The target is ArdA, an antirestriction protein from Staphylococcus, and the chain used here may be one domain of it. Its site is a largely helical surface where aromatic and aliphatic side chains lie among charged ones.

Target sequence: MKNLTIKENQPAIYITNLGKYTEGKHVGQWLNVPATQDQFNQALKNIGVDGVQYEEYFLTDWENIGGISQYSNIERVNDMAKIQIAINEKLYNFFGADQEITYFNDDKYKVMEILNDYAKEQADELTTDEIIENIESMRIFAQDQYNTCLLYTS

Starting binder, a 70-residue minibinder: MSIIARIIKALIEKYPEMKDNEEFQKLLAQFEEIEDSDDSDDVKDYKLIELLFEMFKVIFAYNREKRKQQ

Structure prediction before any mutation:
Amino acid sequence: MKNLTIKENQPAIYITNLGKYTEGKHVGQWLNVPATQDQFNQALKNIGVDGVQYEEYFLTDWENIGGISQYSNIERVNDMAKIQIAINEKLYNFFGADQEITYFNDDKYKVMEILNDYAKEQADELTTDEIIENIESMRIFAQDQYNTCLLYTS
Amino acid sequence: MSIIARIIKALIEKYPEMKDNEEFQKLLAQFEEIEDSDDSDDVKDYKLIELLFEMFKVIFAYNREKRKQQ
Repeated sequence: MKNLTIKENQPAIYITNLGKYTEGKHVGQWLNVPATQDQFNQALKNIGVDGVQYEEYFLTDWENIGGISQYSNIERVNDMAKIQIAINEKLYNFFGADQEITYFNDDKYKVMEILNDYAKEQADELTTDEIIENIESMRIFAQDQYNTCLLYTS
Repeated sequence: MSIIARIIKALIEKYPEMKDNEEFQKLLAQFEEIEDSDDSDDVKDYKLIELLFEMFKVIFAYNREKRKQQ
């Protein structure tokens, strides 16, 4: 039985030195997010983005995170990472912890996709906390009704 | 009736004011179409999951807009 953990689903971005990329060199590193400003600045330093010779970076890959693009800033990345972590924590409880995983084999990714799309759509209008609160309200309602349905199942 | 369909009905009952909302009326029509279709229960549930979340989205947007007007 495969267990999903926060560390195995840790949001991460791959930060690439843009200047070196235009020179045909592939210099970058992975960074787990959310990241502190110090962690982000250290990652930039590690890949040669020093603000003097090389001033620009961009994102060329990411894992376990939605709602970002190649030119997303670290603040947007951190917000979307926090939302993804909250989604991951609530996925097993949306329609019943053990039955939701079994009942929605491929469908757990559909719910995750829907919630990622919701977060992406709302990110310019709602705060991260408001988005997470709305997702939690959806989960609480759905789980409460699922439990009521179990009482009436023949 | 599937568990997802029961959750949708409970949501409709919880927010009776949404029956006058034009966007929500379209979602109610979609609910009836899916329930009346010849699709298998598994296919219906797959469609109803997406519909449930669309209903939540419309309700949350409606409630947020009402708070702004206060």

The binder meets this site with helices 1 and 4. Every structure and binding effect described here comes from computation, not from experiment. Each design modifies the current lead, which is initially the starting binder.

R6→V/F53→E underperforms badly in silico, with no dependable placement on the target. In the lead, binder R6 on helix 1 touches target C149, while F53 on helix 4 sits among target F94, F95, V111, I114, L115 and M138. Burying a carboxylate in that oily pocket is probably costly, though the two changes are not separated.

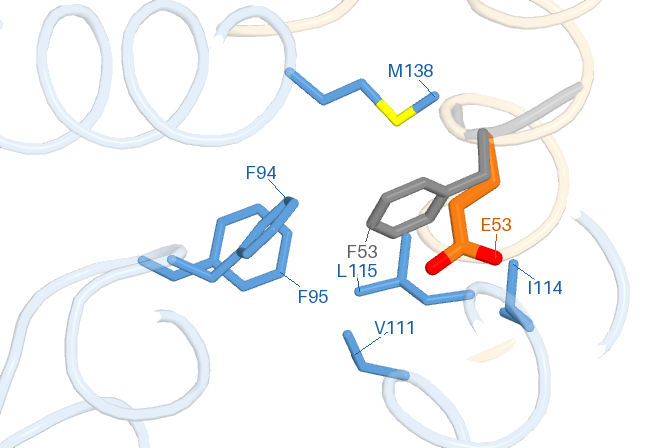
F53→E, laid onto the earlier pose, is shown with target F94, F95, V111, I114, L115 and M138 (old side chain gray, new orange, target residues blue). Here and below, any dashes link polar atoms that lie close in one sampled model; the discussion ignores those that don't recur across predictions.

R6→K/E50→A/F56→M/K57→V is expected to hurt. Binder K6 still touches target C149, and on helix 4, M56 keeps target M138 and F141. Binder A50 and V57, however, give up salt bridges to target K110 and E121, with V57 lying against I114, Y118 and M138. The pose shifts, and helix 1 loses contacts with target F95 and F141. No single change can be blamed.

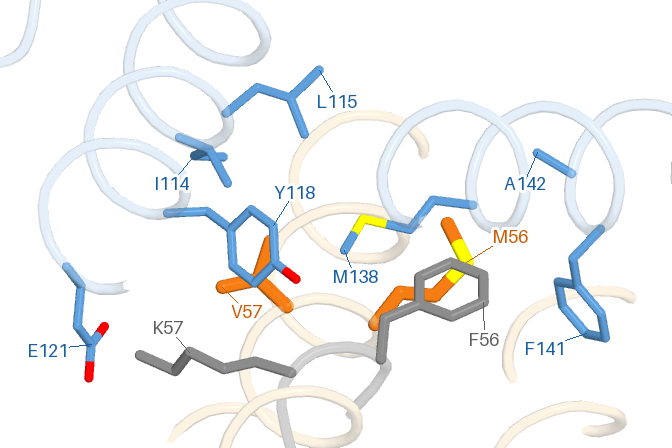
K57→V and F56→M are shown with target I114, Y118, E121, M138 and F141.

With L11→A/L52→Q, the binder is far less likely to bind, by the model, and finds no convincing pose. Its L11, on helix 1, had rested on target F141, and its L52, on helix 4, on target F95. Shrinking one leucine and making the other polar plausibly strips cover from both rings.

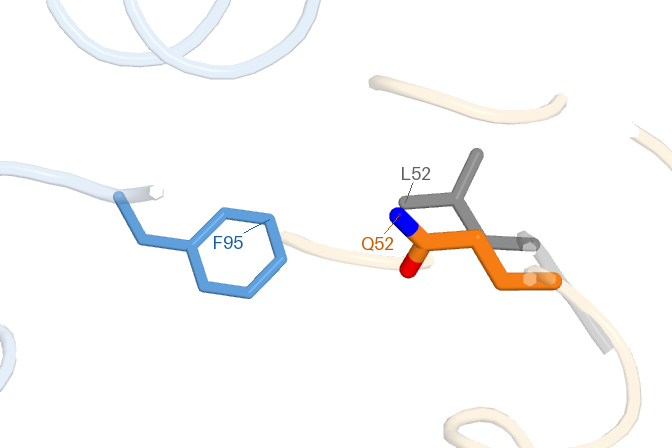
L52→Q, laid onto the earlier pose, is shown beside target F95.

L11→D alone underperforms severely in silico. The leucine's contact with target F141 gives way to an uncertain pose. Aspartate is short, charged and a poor helix former, so it may spoil both that contact and the binder's own packing.

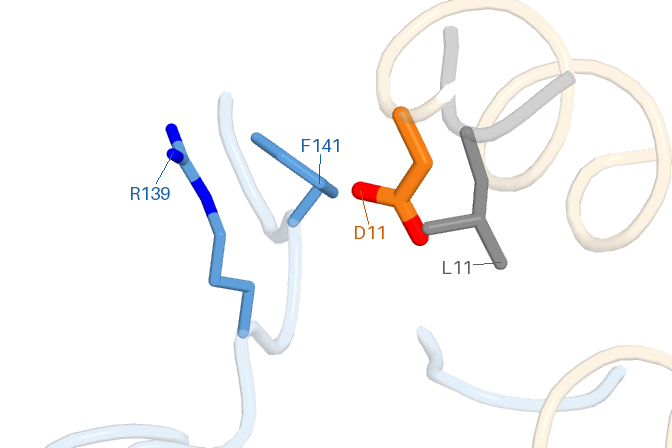
L11→D is shown with target R139 and F141.

K14→W/F56→V is expected to hurt greatly, and the model cannot place the binder reliably. Binder K14 on helix 1 and F56 both lay against target F141, with F56 also reaching M138. Tryptophan may crowd this spot, or valine may be too short to cover it.

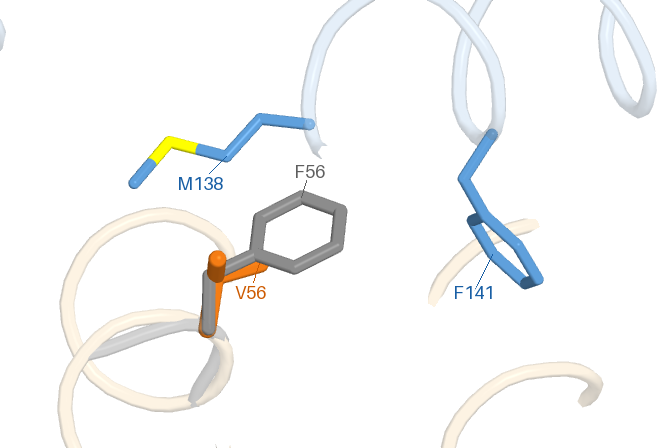
F56→V, laid onto the earlier pose, is shown with target M138 and F141.

I4→P/I7→A/L11→F/K14→L makes binding much less likely, by the model, leaving no trustworthy complex. All four sit on helix 1, where I4 touched target F95, I7 spanned F95, F141 and Q145, and the other two met F141. Proline can disrupt a helix and alanine offers little surface, but their effects cannot be untangled from the rest.

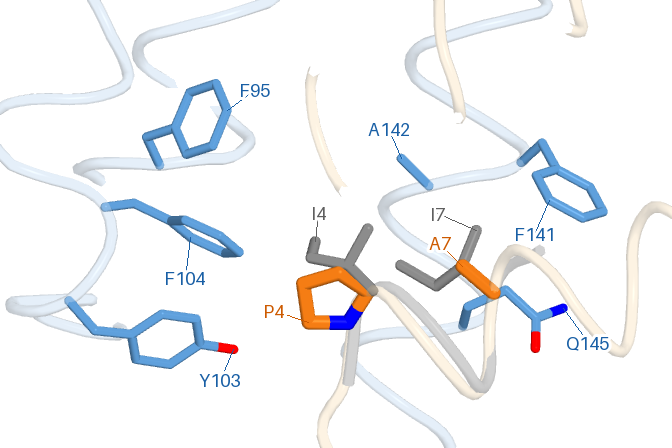
I7→A and I4→P are shown with target F95, Y103, F104, F141, A142 and Q145.

F53→L underperforms by a wide margin in silico. The fit against target F94, F95, V111, I114, L115 and M138 is replaced by no clear pose. Since leucine is also hydrophobic, the pocket seems to need the size and flat shape of a phenyl ring.

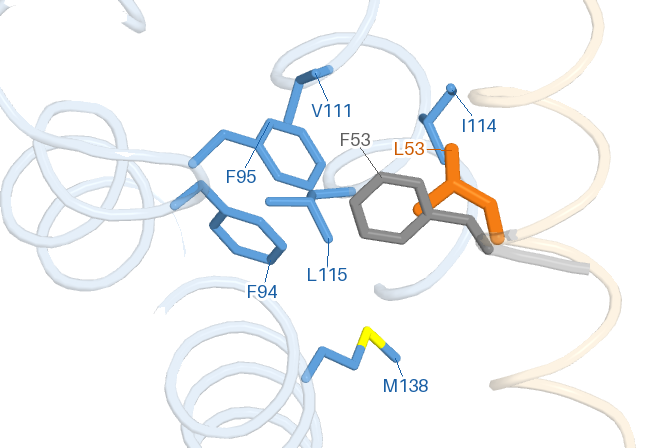
F53→L, laid onto the earlier pose, is shown with target F94, F95, V111, I114, L115 and M138.

D45→L/F53→L/F56→G/R64→I, all on helix 4, is expected to hurt substantially and yields no settled pose. Binder D45 had no consistent target contact, while R64 touched target L126 and hydrogen-bonded to the backbone of E125. Glycine also removes the ring covering target M138 and F141. Because F53→L does comparable damage alone, little can be learned about the other three.

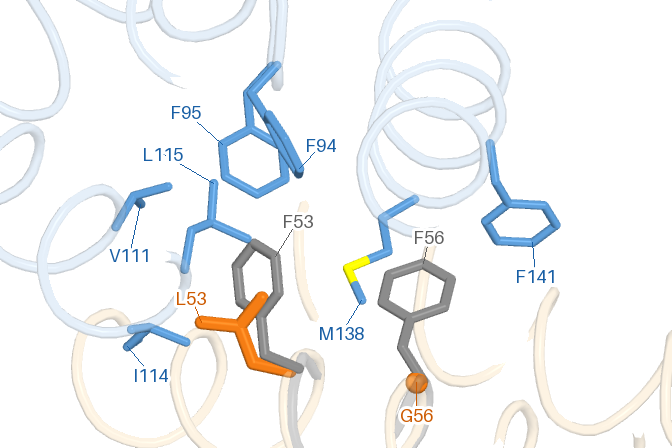
F53→L and F56→G, laid onto the earlier pose, are shown with target F94, F95, V111, I114, L115, M138 and F141.

Y46→F outperforms the starting binder in silico and becomes the current lead. Either ring at this helix 4 position lies against target K110, so the contacts do not explain the gain. Perhaps the hydroxyl was partly buried without a good partner.

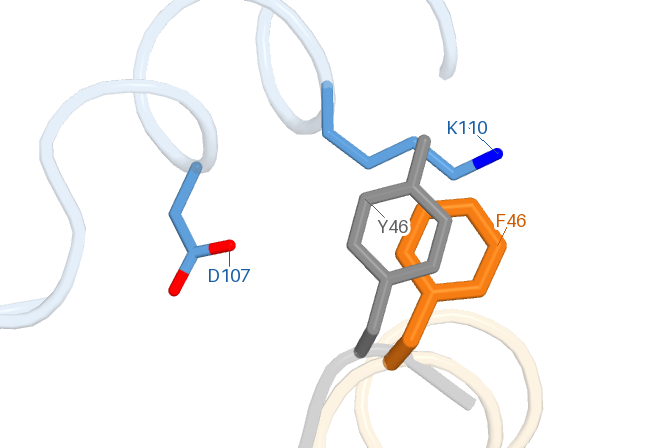
Y46→F is shown with target D107 and K110.

I7→V/E50→R/F53→N/F60→L is much less likely to bind, by the model, and its placement is unreliable. Binder I7 and F60 both shrink, the latter where helix 4 meets target N134 and M138. Arginine puts a like charge beside target K110, and asparagine puts a small polar group in the F53 pocket. Given F53→L, losing that ring is a likely contributor.

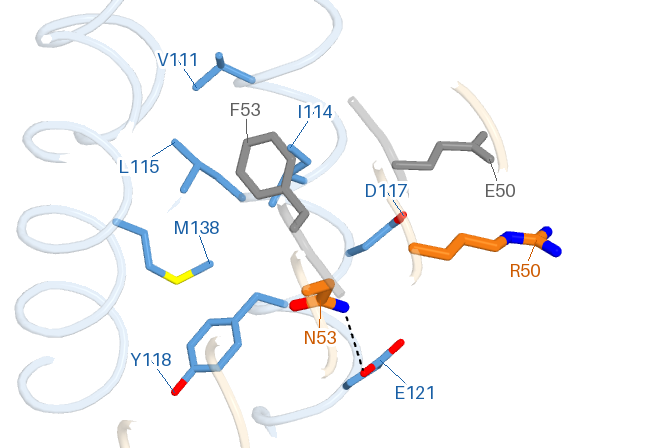
F53→N and E50→R are shown with target V111, I114, L115, D117, Y118, E121 and M138.

I3→R/L52→I/F53→W/F56→L is expected to hurt heavily, with no credible pose. On helix 1, a charge replaces binder I3 against target Y146 and C149. On helix 4, the side chains facing target F95, M138 and F141 change shape. Tryptophan may overfill the F53 pocket, although this design cannot establish that.

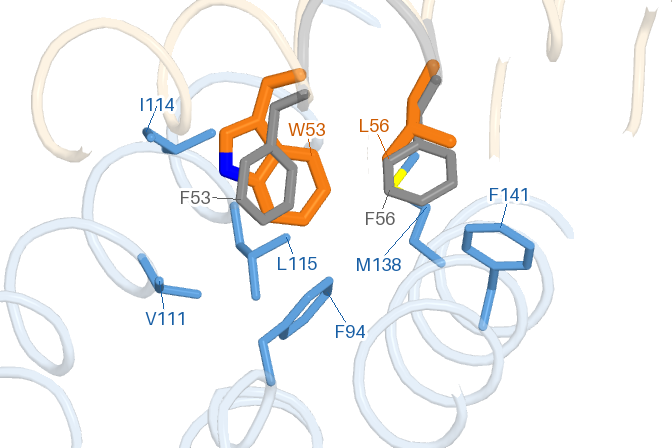
F53→W and F56→L, laid onto the earlier pose, are shown with target F94, V111, I114, L115, M138 and F141.

I7→V/F46→H/E50→I/R64→V outperforms the current lead in silico and replaces it. Binder V7 keeps target Q145 and Y146 but releases F95 and F141. Binder H46 leaves target K110 to touch F104 and hydrogen-bond to D107. Binder I50 and V64 stay against target K110 and L126, without the former salt bridge and backbone hydrogen bond, so neither bond appears essential.

Elsewhere, binder I3 gains target L150, I4 gains Y146 and E54 gains I114, while I4 and L52 lose F95 and F53 loses M138. The credit belongs to the four changes together.

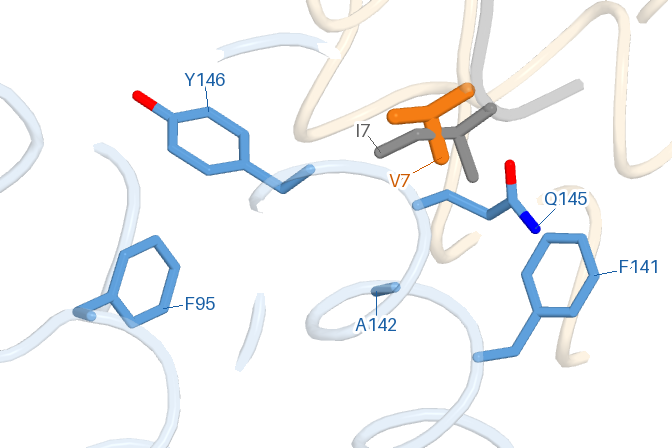
I7→V is shown with target F95, F141, A142, Q145 and Y146.

I49→F/E54→K, both on helix 4, is expected to help and is carried forward as the current lead. Binder F49 retains target F95, F104 and D107, loses F94, and adds K108 and V111, suggesting that the ring fills this hollow better. Binder K54 touches target I114 as the glutamate did, and its charge may better suit the acidic target. Binder I4 regains target F95, V7 reaches A142 and F53 reaches L91, while H46 loses F104. Neither change is tested alone.

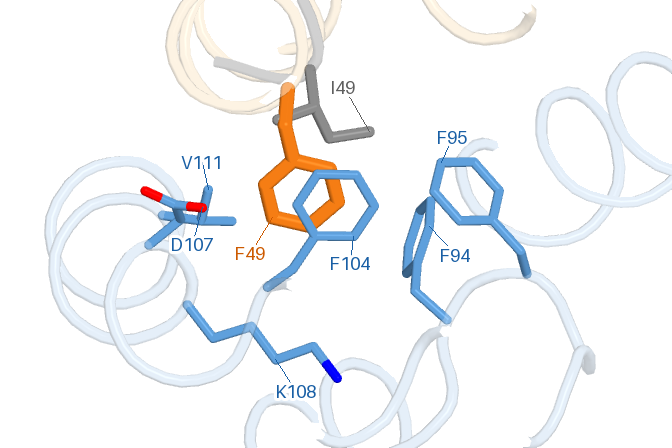
I49→F is shown with target F94, F95, F104, D107, K108 and V111.

With F49→H, binding becomes far less likely, by the model. Histidine keeps target F95, F104 and D107 and even hydrogen-bonds to D107, but it no longer reaches K108 or V111. Also lost are binder I4 on target F95, V7 on A142, and the hydrogen bond from binder D42 to target Y103. One new polar bond apparently cannot repay the missing hydrophobic packing.

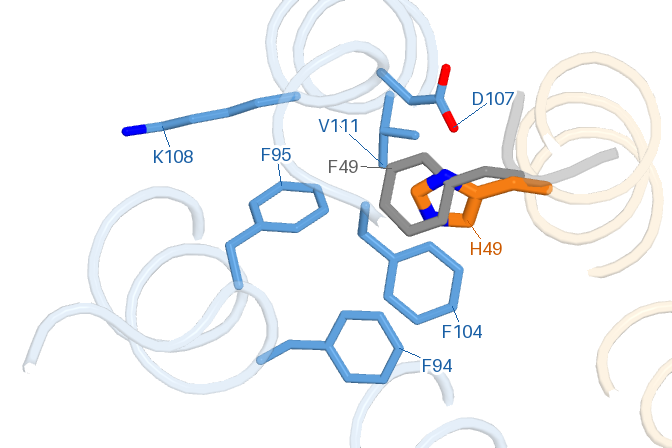
F49→H is shown with target F94, F95, F104, D107, K108 and V111.

V7→Q/F60→S underperforms markedly in silico. Binder Q7 holds target Q145 but drops A142 and Y146. Binder S60 hydrogen-bonds to target Y118 but abandons N134, S137 and M138. Helix 4 picks up a few contacts elsewhere, while binder I3 and I4 lose hold of target L150, F95 and Y146. Both changes trade nonpolar surface for polar groups, which probably loosens the fit.

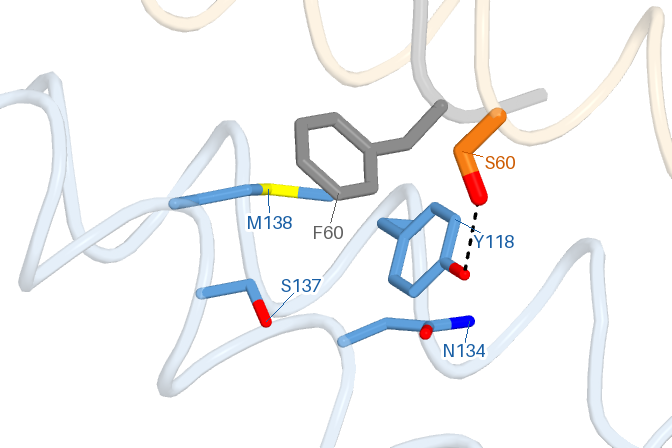
F60→S is shown with target Y118, N134, S137 and M138.

D42→Q performs about the same in silico, so the current lead stays. On helix 4, the aspartate's hydrogen bond to target Y103 becomes a simple packing contact, suggesting that this edge position has some latitude.

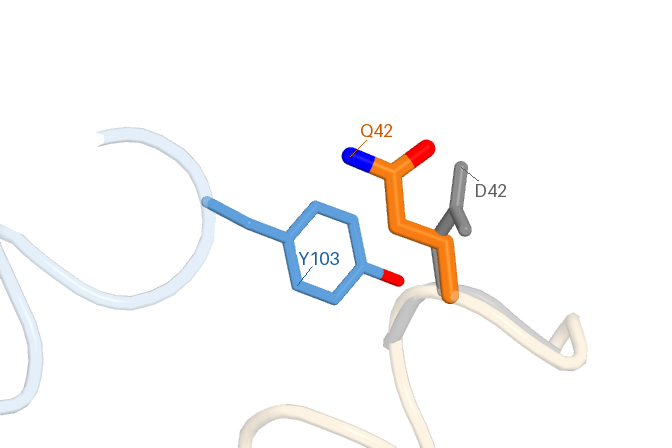
D42→Q is shown beside target Y103.

The best design overall is the one produced by I49→F/E54→K. It carries I7→V/Y46→H/I49→F/E50→I/E54→K/R64→V relative to the start, which it far outperforms in silico, and its predicted interface is confident.

Final binder: MSIIARVIKALIEKYPEMKDNEEFQKLLAQFEEIEDSDDSDDVKDHKLFILLFKMFKVIFAYNVEKRKQQ

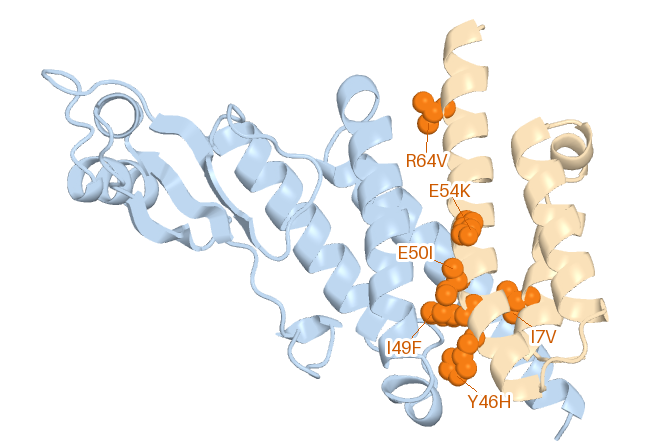
The whole final complex is shown with the target pale blue, the binder pale orange and the side chains that differ from the start as orange spheres.

For this target, the predictions favor a hydrophobic center built on two helix 4 phenylalanines. Binder F53 fills the pocket of target L91, F94, V111, I114 and L115, and F49 lies among F95, F104, K108 and V111. They also favor leucine at binder position 11, against target F141. Evidence from grouped changes supports keeping binder F56 and F60 around target M138, L52 on F95, and aliphatic side chains at 3, 4 and 7 near Y146.

Around this center, the preferred design pairs binder H46 with target D107, K57 with E121 and K68 with E125. It accepts nonpolar residues at 50 and 64, and either aspartate or glutamine at 42. The predictions argue against replacing F53 even with leucine, putting a negative charge at 11, or giving up a well-packed phenyl ring for a hydrogen bond.